A phenylalanine on a loop, just ahead of a short helix, is the most distinctive residue of this site on the DUF4178 domain-containing protein of an Acidobacteriota bacterium. Several side chains of the starting design, an 83-residue helical minibinder, gather around it. All structures and binding effects described here are calculated, and none is measured.

Target: MGMFDYLKCEYPLPDSTVQNETFQTKSLDKVLGDYTITADGRLILHAVSYESVPEEERPYYDKPEWKKPFGKICGSLTSSPTGDVEIAYHGDVRFYTSVGSLENNDYEWFEYQARFTDGKLQWVKRIEQK

Starting binder: MTFDELRAALLETLSSGTSPEFIDIVNEIYFAISDEGSDRQKILTMGASLAFLYEGDEEFREMVDSDPDIQRAVDVLEDAVLQ

Predicted starting complex, target first:
Amino acid sequence: MGMFDYLKCEYPLPDSTVQNETFQTKSLDKVLGDYTITADGRLILHAVSYESVPEEERPYYDKPEWKKPFGKICGSLTSSPTGDVEIAYHGDVRFYTSVGSLENNDYEWFEYQARFTDGKLQWVKRIEQK
Amino acid sequence: MTFDELRAALLETLSSGTSPEFIDIVNEIYFAISDEGSDRQKILTMGASLAFLYEGDEEFREMVDSDPDIQRAVDVLEDAVLQ
Repeated sequence: MGMFDYLKCEYPLPDSTVQNETFQTKSLDKVLGDYTITADGRLILHAVSYESVPEEERPYYDKPEWKKPFGKICGSLTSSPTGDVEIAYHGDVRFYTSVGSLENNDYEWFEYQARFTDGKLQWVKRIEQK
Repeated sequence: MTFDELRAALLETLSSGTSPEFIDIVNEIYFAISDEGSDRQKILTMGASLAFLYEGDEEFREMVDSDPDIQRAVDVLEDAVLQ
């Protein structure tokens, strides 16, 4: 259990099977941000700002869920795009996903490492399992 | 309330018997959030992050739902977010 970010990769991956999947990463800020590695090898944060809605417009206002944990703020925060931010990242970004059924232990793990220098992708490779 | 005061208040509502994992998650989010921006936006970001985790992570949800001290901390967070 831990925080992570979402990542999509438009730069060609070594395995096209998962090219269009949404990956997770723990290499960045880990506050559920949305990142994209662009086709030309840039790292973009799709930045947002949050606002709360008035109390009477919240989904659980005057309902039993209002008294449950997070009942007052679930669905009560709106996000607005504030613009894409190019990240001048130095280092590695590891991102991963699984495809298949976790319940039946019938899944395949996909993990990649992307090396950035001054926000410019140098290479991406698949990390072998085990 | 400042973002630093929110973190302190969340940790003060927790007893010594509370799962250290919840405390670690709060601290991880606190230190990950950029120092740029208003205290208001930082508070909203923490609230959004924890609420999203509650909605999407069964283990986190079970931890919150089983511990009254964590539920009191969530009440403090909700009050800060919605003020």

Binder helices 3, 4 and 5 surround that phenylalanine, the target's F70. Helix 3 also lies against the target's Y50, while helix 2 reaches its M3 and K30. Each round makes one or two swaps in the template, the best design so far, and is judged against it.

## Round 1: F52→Q

The binder's F52, in helix 3, rests on the target's L32. With glutamine there, predicted affinity is essentially unchanged. Q52 still touches L32, so the aromatic ring appears dispensable.

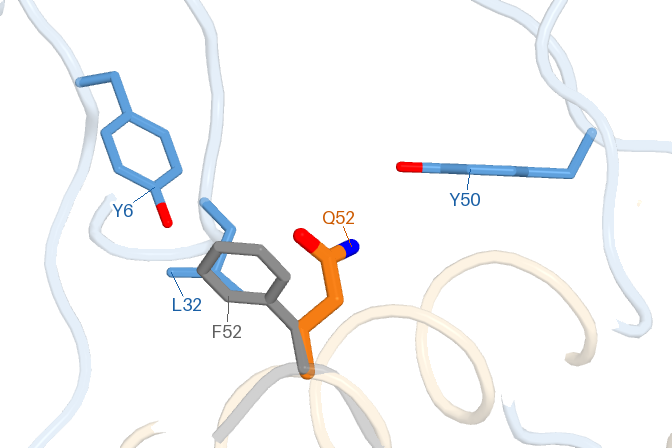
F52→Q near target Y6, L32 and Y50, with the old side chain gray, the new one orange and target residues blue. Throughout, dashed lines are the polar contacts of just the one model drawn; a bond that most other predictions lack is treated as absent in the text.

## Round 2: A48→M

A48, also in helix 3, sits against the target's Y50. The variant is expected to bind about as well as the template. Methionine reaches target L77 as well as Y50, so there seems to be room for a longer side chain but little reward.

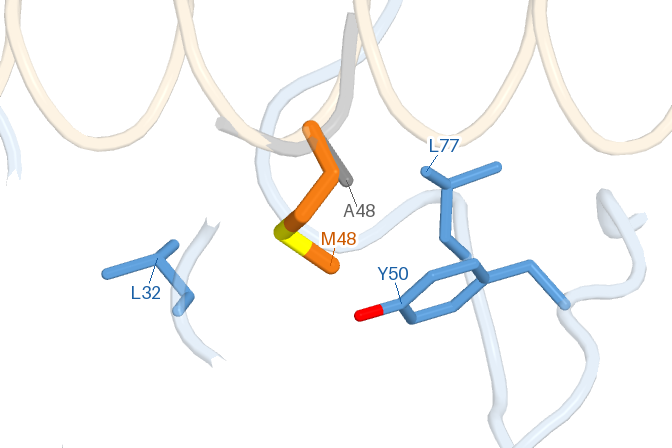
A48→M with target L32, Y50 and L77.

## Round 3: S49→A/F52→K

In helix 3, S49 touches the target's M3 and F52 its L32. Predicted affinity holds steady. A49 only grazes the target, while K52 keeps the L32 contact and hydrogen-bonds to target Y50, with no evident net benefit.

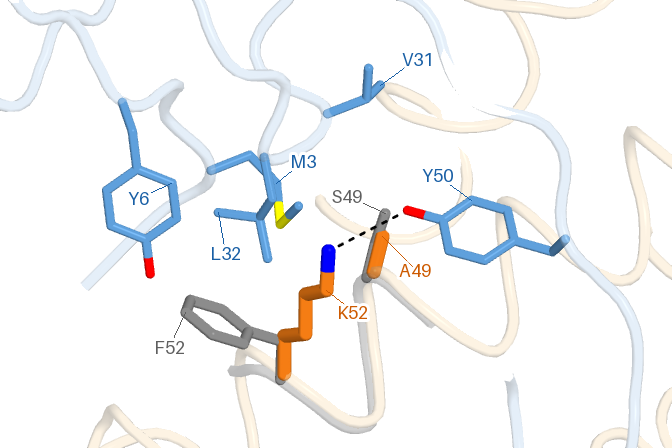
S49→A/F52→K with target M3, Y6, V31, L32 and Y50.

## Round 4: L44→M/E55→Y

Toward opposite ends of helix 3, L44 lies on the target's Y50 and E55 on its C74. Again, predicted affinity hardly moves. Both contacts survive, and M44 extends to target E51 and L77. Methionine is probably an adequate hydrophobic substitute for leucine. The starting design remains the template.

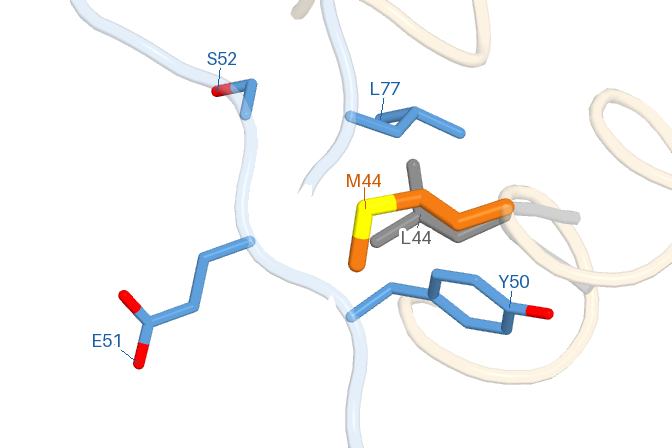
L44→M with target Y50, E51, S52 and L77.

## Round 5: A51→N/F52→E

A51 in helix 3 contacts the target's F70 and I73, and its neighbour F52 contacts L32. Predicted affinity rises, and both swaps enter the template. N51 retains alanine's partners, while E52 stays on L32 and adds a hydrogen bond to target Y6. A carboxylate is a good acceptor for a tyrosine hydroxyl, which may explain the gain, although neither swap is tested alone.

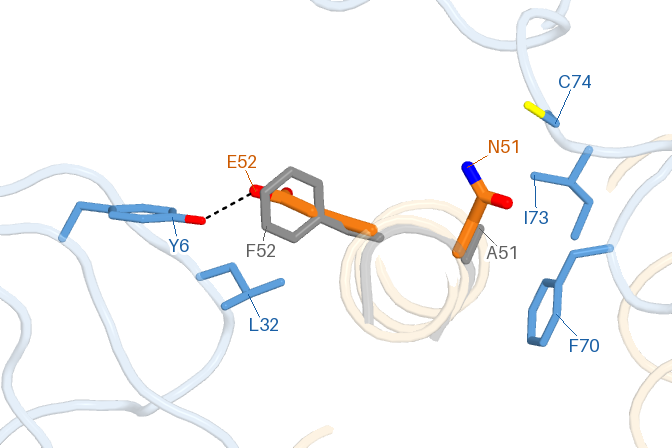
A51→N/F52→E with target Y6, L32, F70, I73 and C74.

## Round 6: L82→F

Near the end of helix 5, L82 touches the target's R58 and K72. The phenylalanine variant is expected to be a stronger binder and becomes the template. Its ring keeps those partners and also meets target S52, I73, S76 and L77, while binder E78 gains a salt bridge to K72. The broader side chain likely fills a recess that leucine only partly occupies.

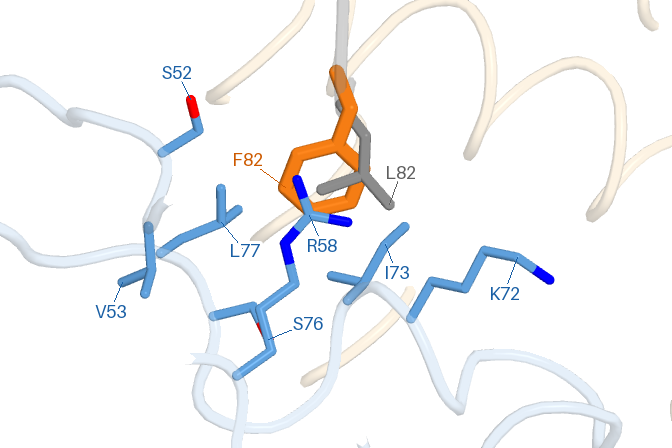
L82→F with target S52, V53, R58, K72, I73, S76 and L77.

## Round 7: L44→A/Y54→H

Both positions lie in helix 3, with L44 on the target's Y50 and Y54 on its P69 and F70. Predicted affinity falls sharply. Alanine scarcely reaches Y50, and histidine keeps F70 but loses P69. Reduced hydrophobic coverage at either place could be responsible.

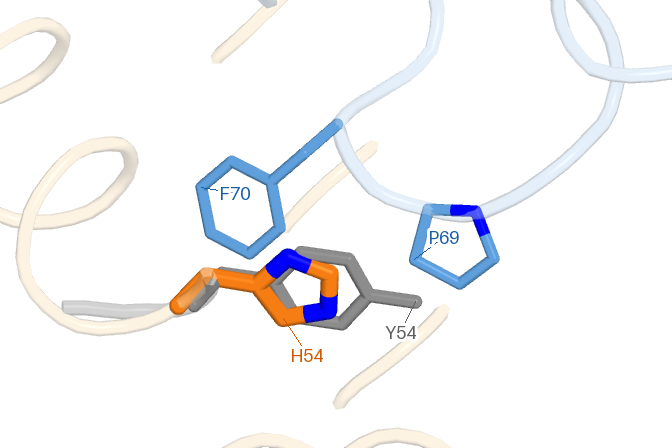
Y54→H with target P69 and F70.

## Round 8: L44→R

This time the leucine lying on target Y50 is replaced alone. The result is expected to be a much weaker binder. Yet R44 hydrogen-bonds to the target's Y50 backbone and S52, and forms a salt bridge with its E51. Those contacts do not explain the loss. Partly burying a charge may cost more than they return, and binder E78 also loses its polar links to target K72.

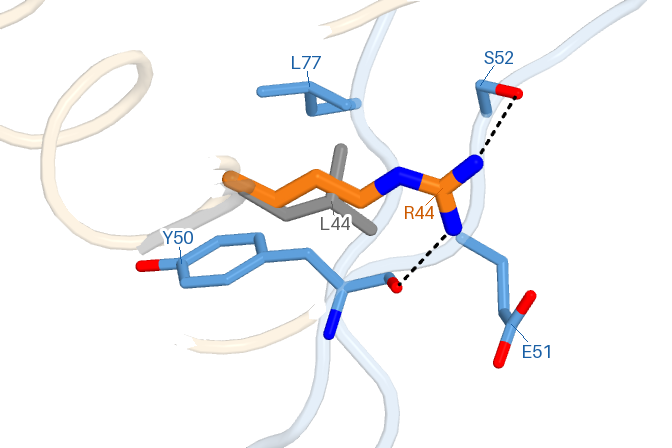
L44→R with target Y50, E51, S52 and L77.

## Round 9: E52→K/F82→L

E52 holds the hydrogen bond to target Y6, and F82 occupies the recess beside target I73. Predicted affinity falls. K52 bonds to target Y50 instead, and L82 reaches only R58 and K72. The decline is plausible because the pair removes features of both earlier gains, but their shares cannot be separated.

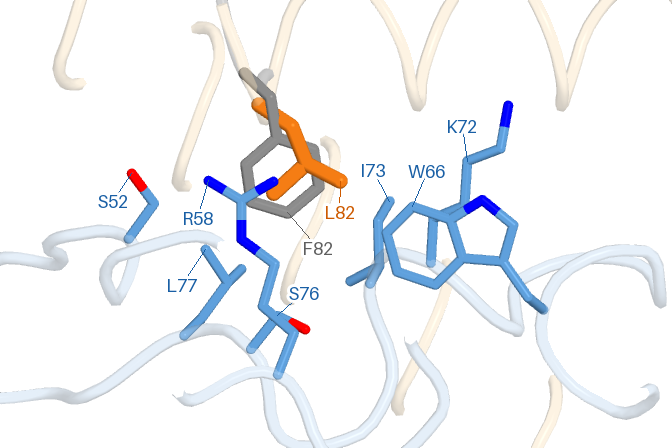
F82→L with target S52, R58, W66, K72, I73, S76 and L77.

## Round 10: E52→I/F60→L

E52 contacts the target's Y6 and L32, while F60 in helix 4 rests on its M1. A weaker binder is expected from this pair. The L32 and M1 contacts persist, but isoleucine cannot hydrogen-bond to Y6. That loss may contribute, as may the smaller side chain at 60.

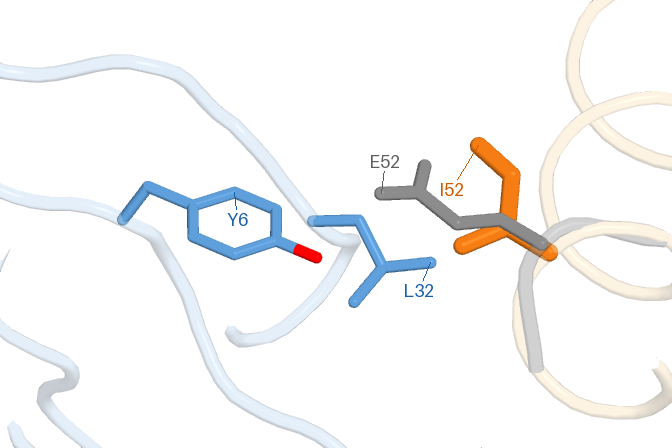
E52→I with target Y6 and L32.

## Round 11: D57→F/E78→Y

D57, in the loop after helix 3, only brushes the target's M1. E78 in helix 5 hydrogen-bonds to the backbone of target F70, G71 and K72, pairs with the K72 side chain and touches I73. Predicted affinity drops steeply. F57 settles against target M1 and F4, but Y78 retains only I73. Backbone amides at the start of a helix and a nearby lysine both suit an acid, so its removal is the likelier cause.

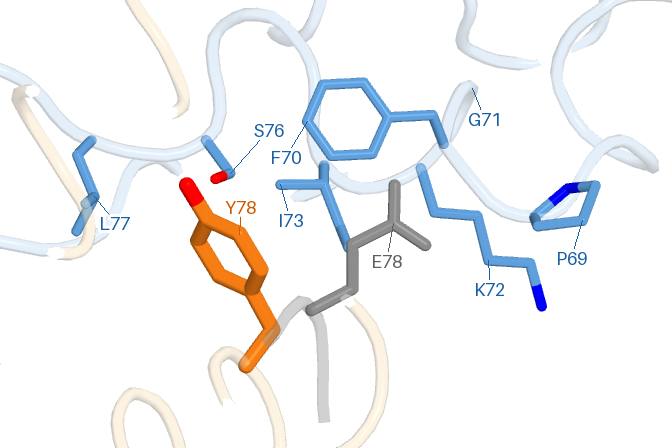
E78→Y with target P69, F70, G71, K72, I73, S76 and L77.

## Round 12: N51→F/F82→Y

N51 lies against the target's F70 and I73, and F82 sits in its recess. This variant is expected to be a far weaker binder. F51 adds target C74, whereas Y82 keeps only R58. The hydroxyl may be hard to accommodate in the recess, though crowding by the new ring at 51 is also possible.

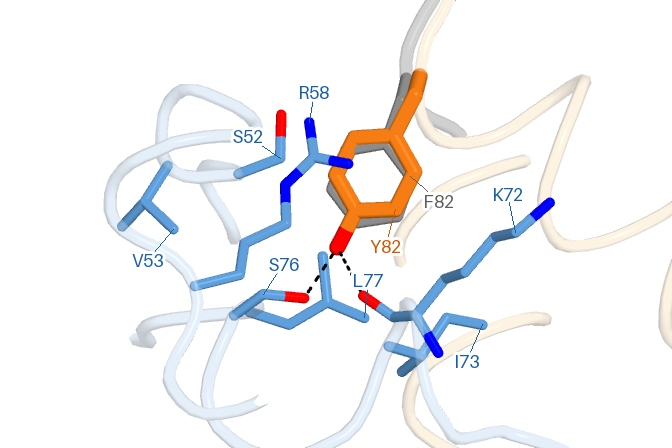
F82→Y with target S52, V53, R58, K72, I73, S76 and L77.

## Round 13: E52→P/F82→L

These swaps replace the glutamate bonded to target Y6 and the ring beside target I73. Predicted affinity stays about level. P52 touches only L32, and L82 again reaches just R58 and K72, so the contrast with round 9 is hard to explain. New helix 2 contacts with target D29 and V31 may compensate, although that helix loses M3. Evidently neither E52 nor F82 is indispensable in the model, but both stay in the template.

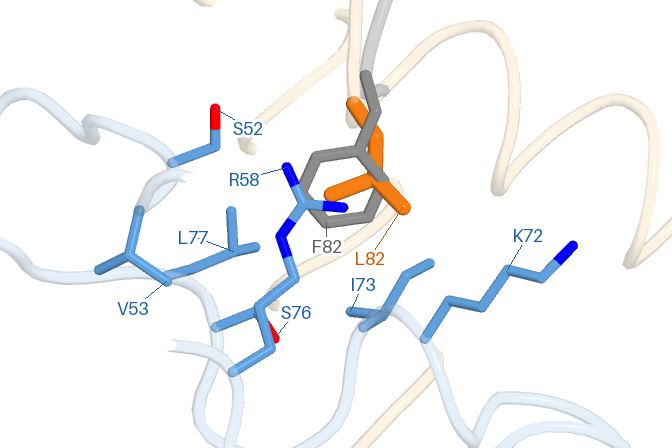
F82→L with target S52, V53, R58, K72, I73, S76 and L77.

## Round 14: Y54→M/V81→M

Y54 covers the target's P69 and F70, while V81 in helix 5 lightly touches its S52, I73 and L77. A large fall in predicted affinity follows. M81 lies on target L77, but M54 loses P69, and binder N51 and L77 both leave F70. As in round 7, replacing the tyrosine may loosen the packing around this loop, though a second swap again clouds the attribution.

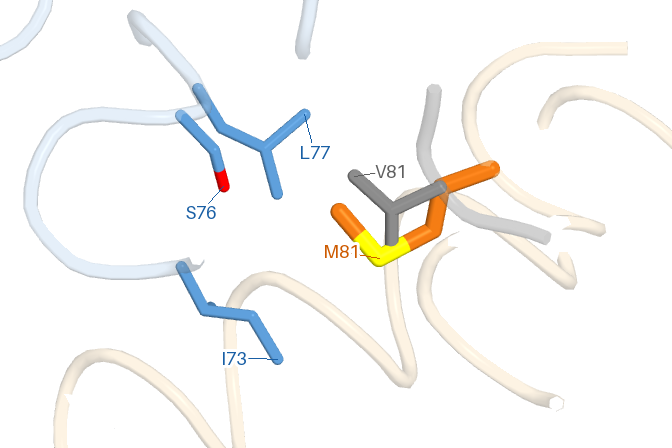
V81→M with target I73, S76 and L77.

## Round 15: V76→I

V76 in helix 5 has no lasting contact with the target. Predicted affinity is much the same with isoleucine. The new residue also stays off the interface, consistent with a neutral swap.

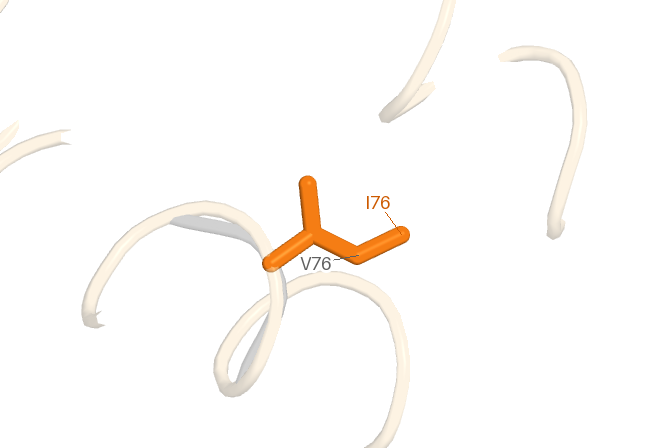
V76→I, with no target residue near enough to be drawn.

## Round 16: L53→F/E78→R

L53 in helix 3 grazes the target's M3 and L32, and E78 engages its K72 and the adjoining backbone. The variant is expected to be a much weaker binder. No reliable bound arrangement emerges, so new contacts cannot be assigned. Arginine would plausibly be repelled by K72, though the bulk of F53 may also matter.

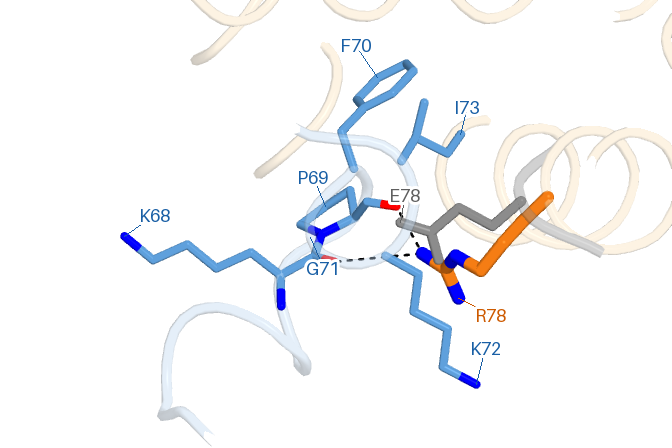
E78→R with target K68, P69, F70, G71, K72 and I73.

## Round 17: Y54→V/F60→Y

Y54 rests on the target's P69 and F70, and F60 on its M1. Predicted affinity falls heavily, and the binder's placement is again too uncertain to read. Valine offers much less surface than tyrosine, a possible cause that fits the other swaps at 54, but an effect of Y60 cannot be excluded.

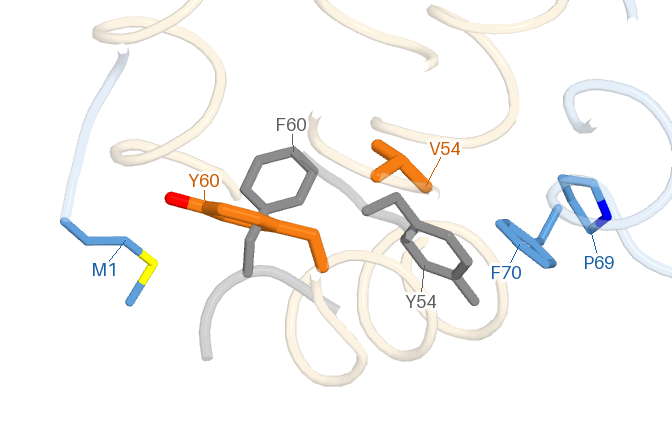
Y54→V/F60→Y with target M1, P69 and F70.

## Round 18: D57→Q/E78→D

D57 makes only glancing contact with the target's M1, while E78 binds the backbone from F70 to K72 and forms the K72 salt bridge. Predicted affinity rises, and the pair is carried forward. Q57 hydrogen-bonds to the backbone of target G2. D78 still touches K72 but shows neither the salt bridge nor the backbone bonds, so those specific links appear unnecessary. The gain may come from the new G2 bond while a negative charge stays near K72, but neither swap is isolated.

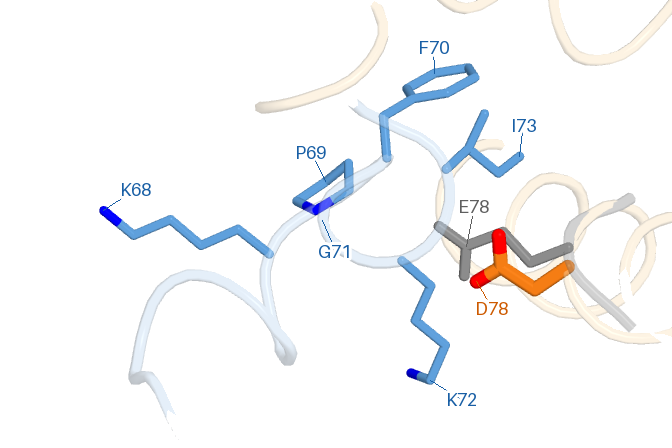
E78→D with target K68, P69, F70, G71, K72 and I73.

## What the predictions favor

The best design is that of round 18, carrying A51→N/F52→E/D57→Q/E78→D/L82→F. Its interface is modelled with confidence, and it is expected to be a far stronger binder than the starting design.

Final binder: MTFDELRAALLETLSSGTSPEFIDIVNEIYFAISDEGSDRQKILTMGASLNELYEGQEEFREMVDSDPDIQRAVDVLDDAVFQ

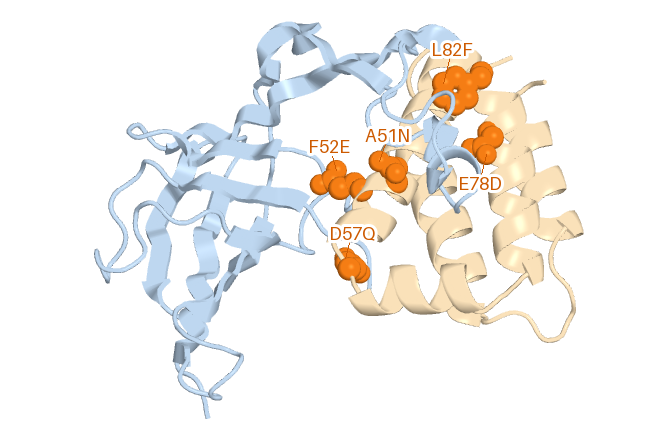
The final complex, with the target pale blue, the binder pale orange and side chains that differ from the start as orange spheres.

The predictions favor a hydrophobic enclosure for the target's P69 and F70, built from binder Y54 with L50, V64, V74 and L77. Every variant lacking Y54 fares much worse, although each carries another swap. Against target Y50, position 44 suits leucine or apparently methionine. At 82, phenylalanine beside target R58, K72 and I73 gives the only gain traced to a single swap.

Among polar residues, the predictions favor an acid at binder position 78 near target K72. Glutamate at 52 facing target Y6, asparagine at 51 beside F70, and glutamine at 57 reaching the G2 backbone all belong to favorable pairs, though position 52 tolerates considerable variety.

The clearest swap to avoid is arginine at 44, despite its added bonds. Paired swaps also argue against alanine at 44, smaller or nonaromatic residues at 54, tyrosine or arginine at 78, and phenylalanine at 51 combined with tyrosine at 82.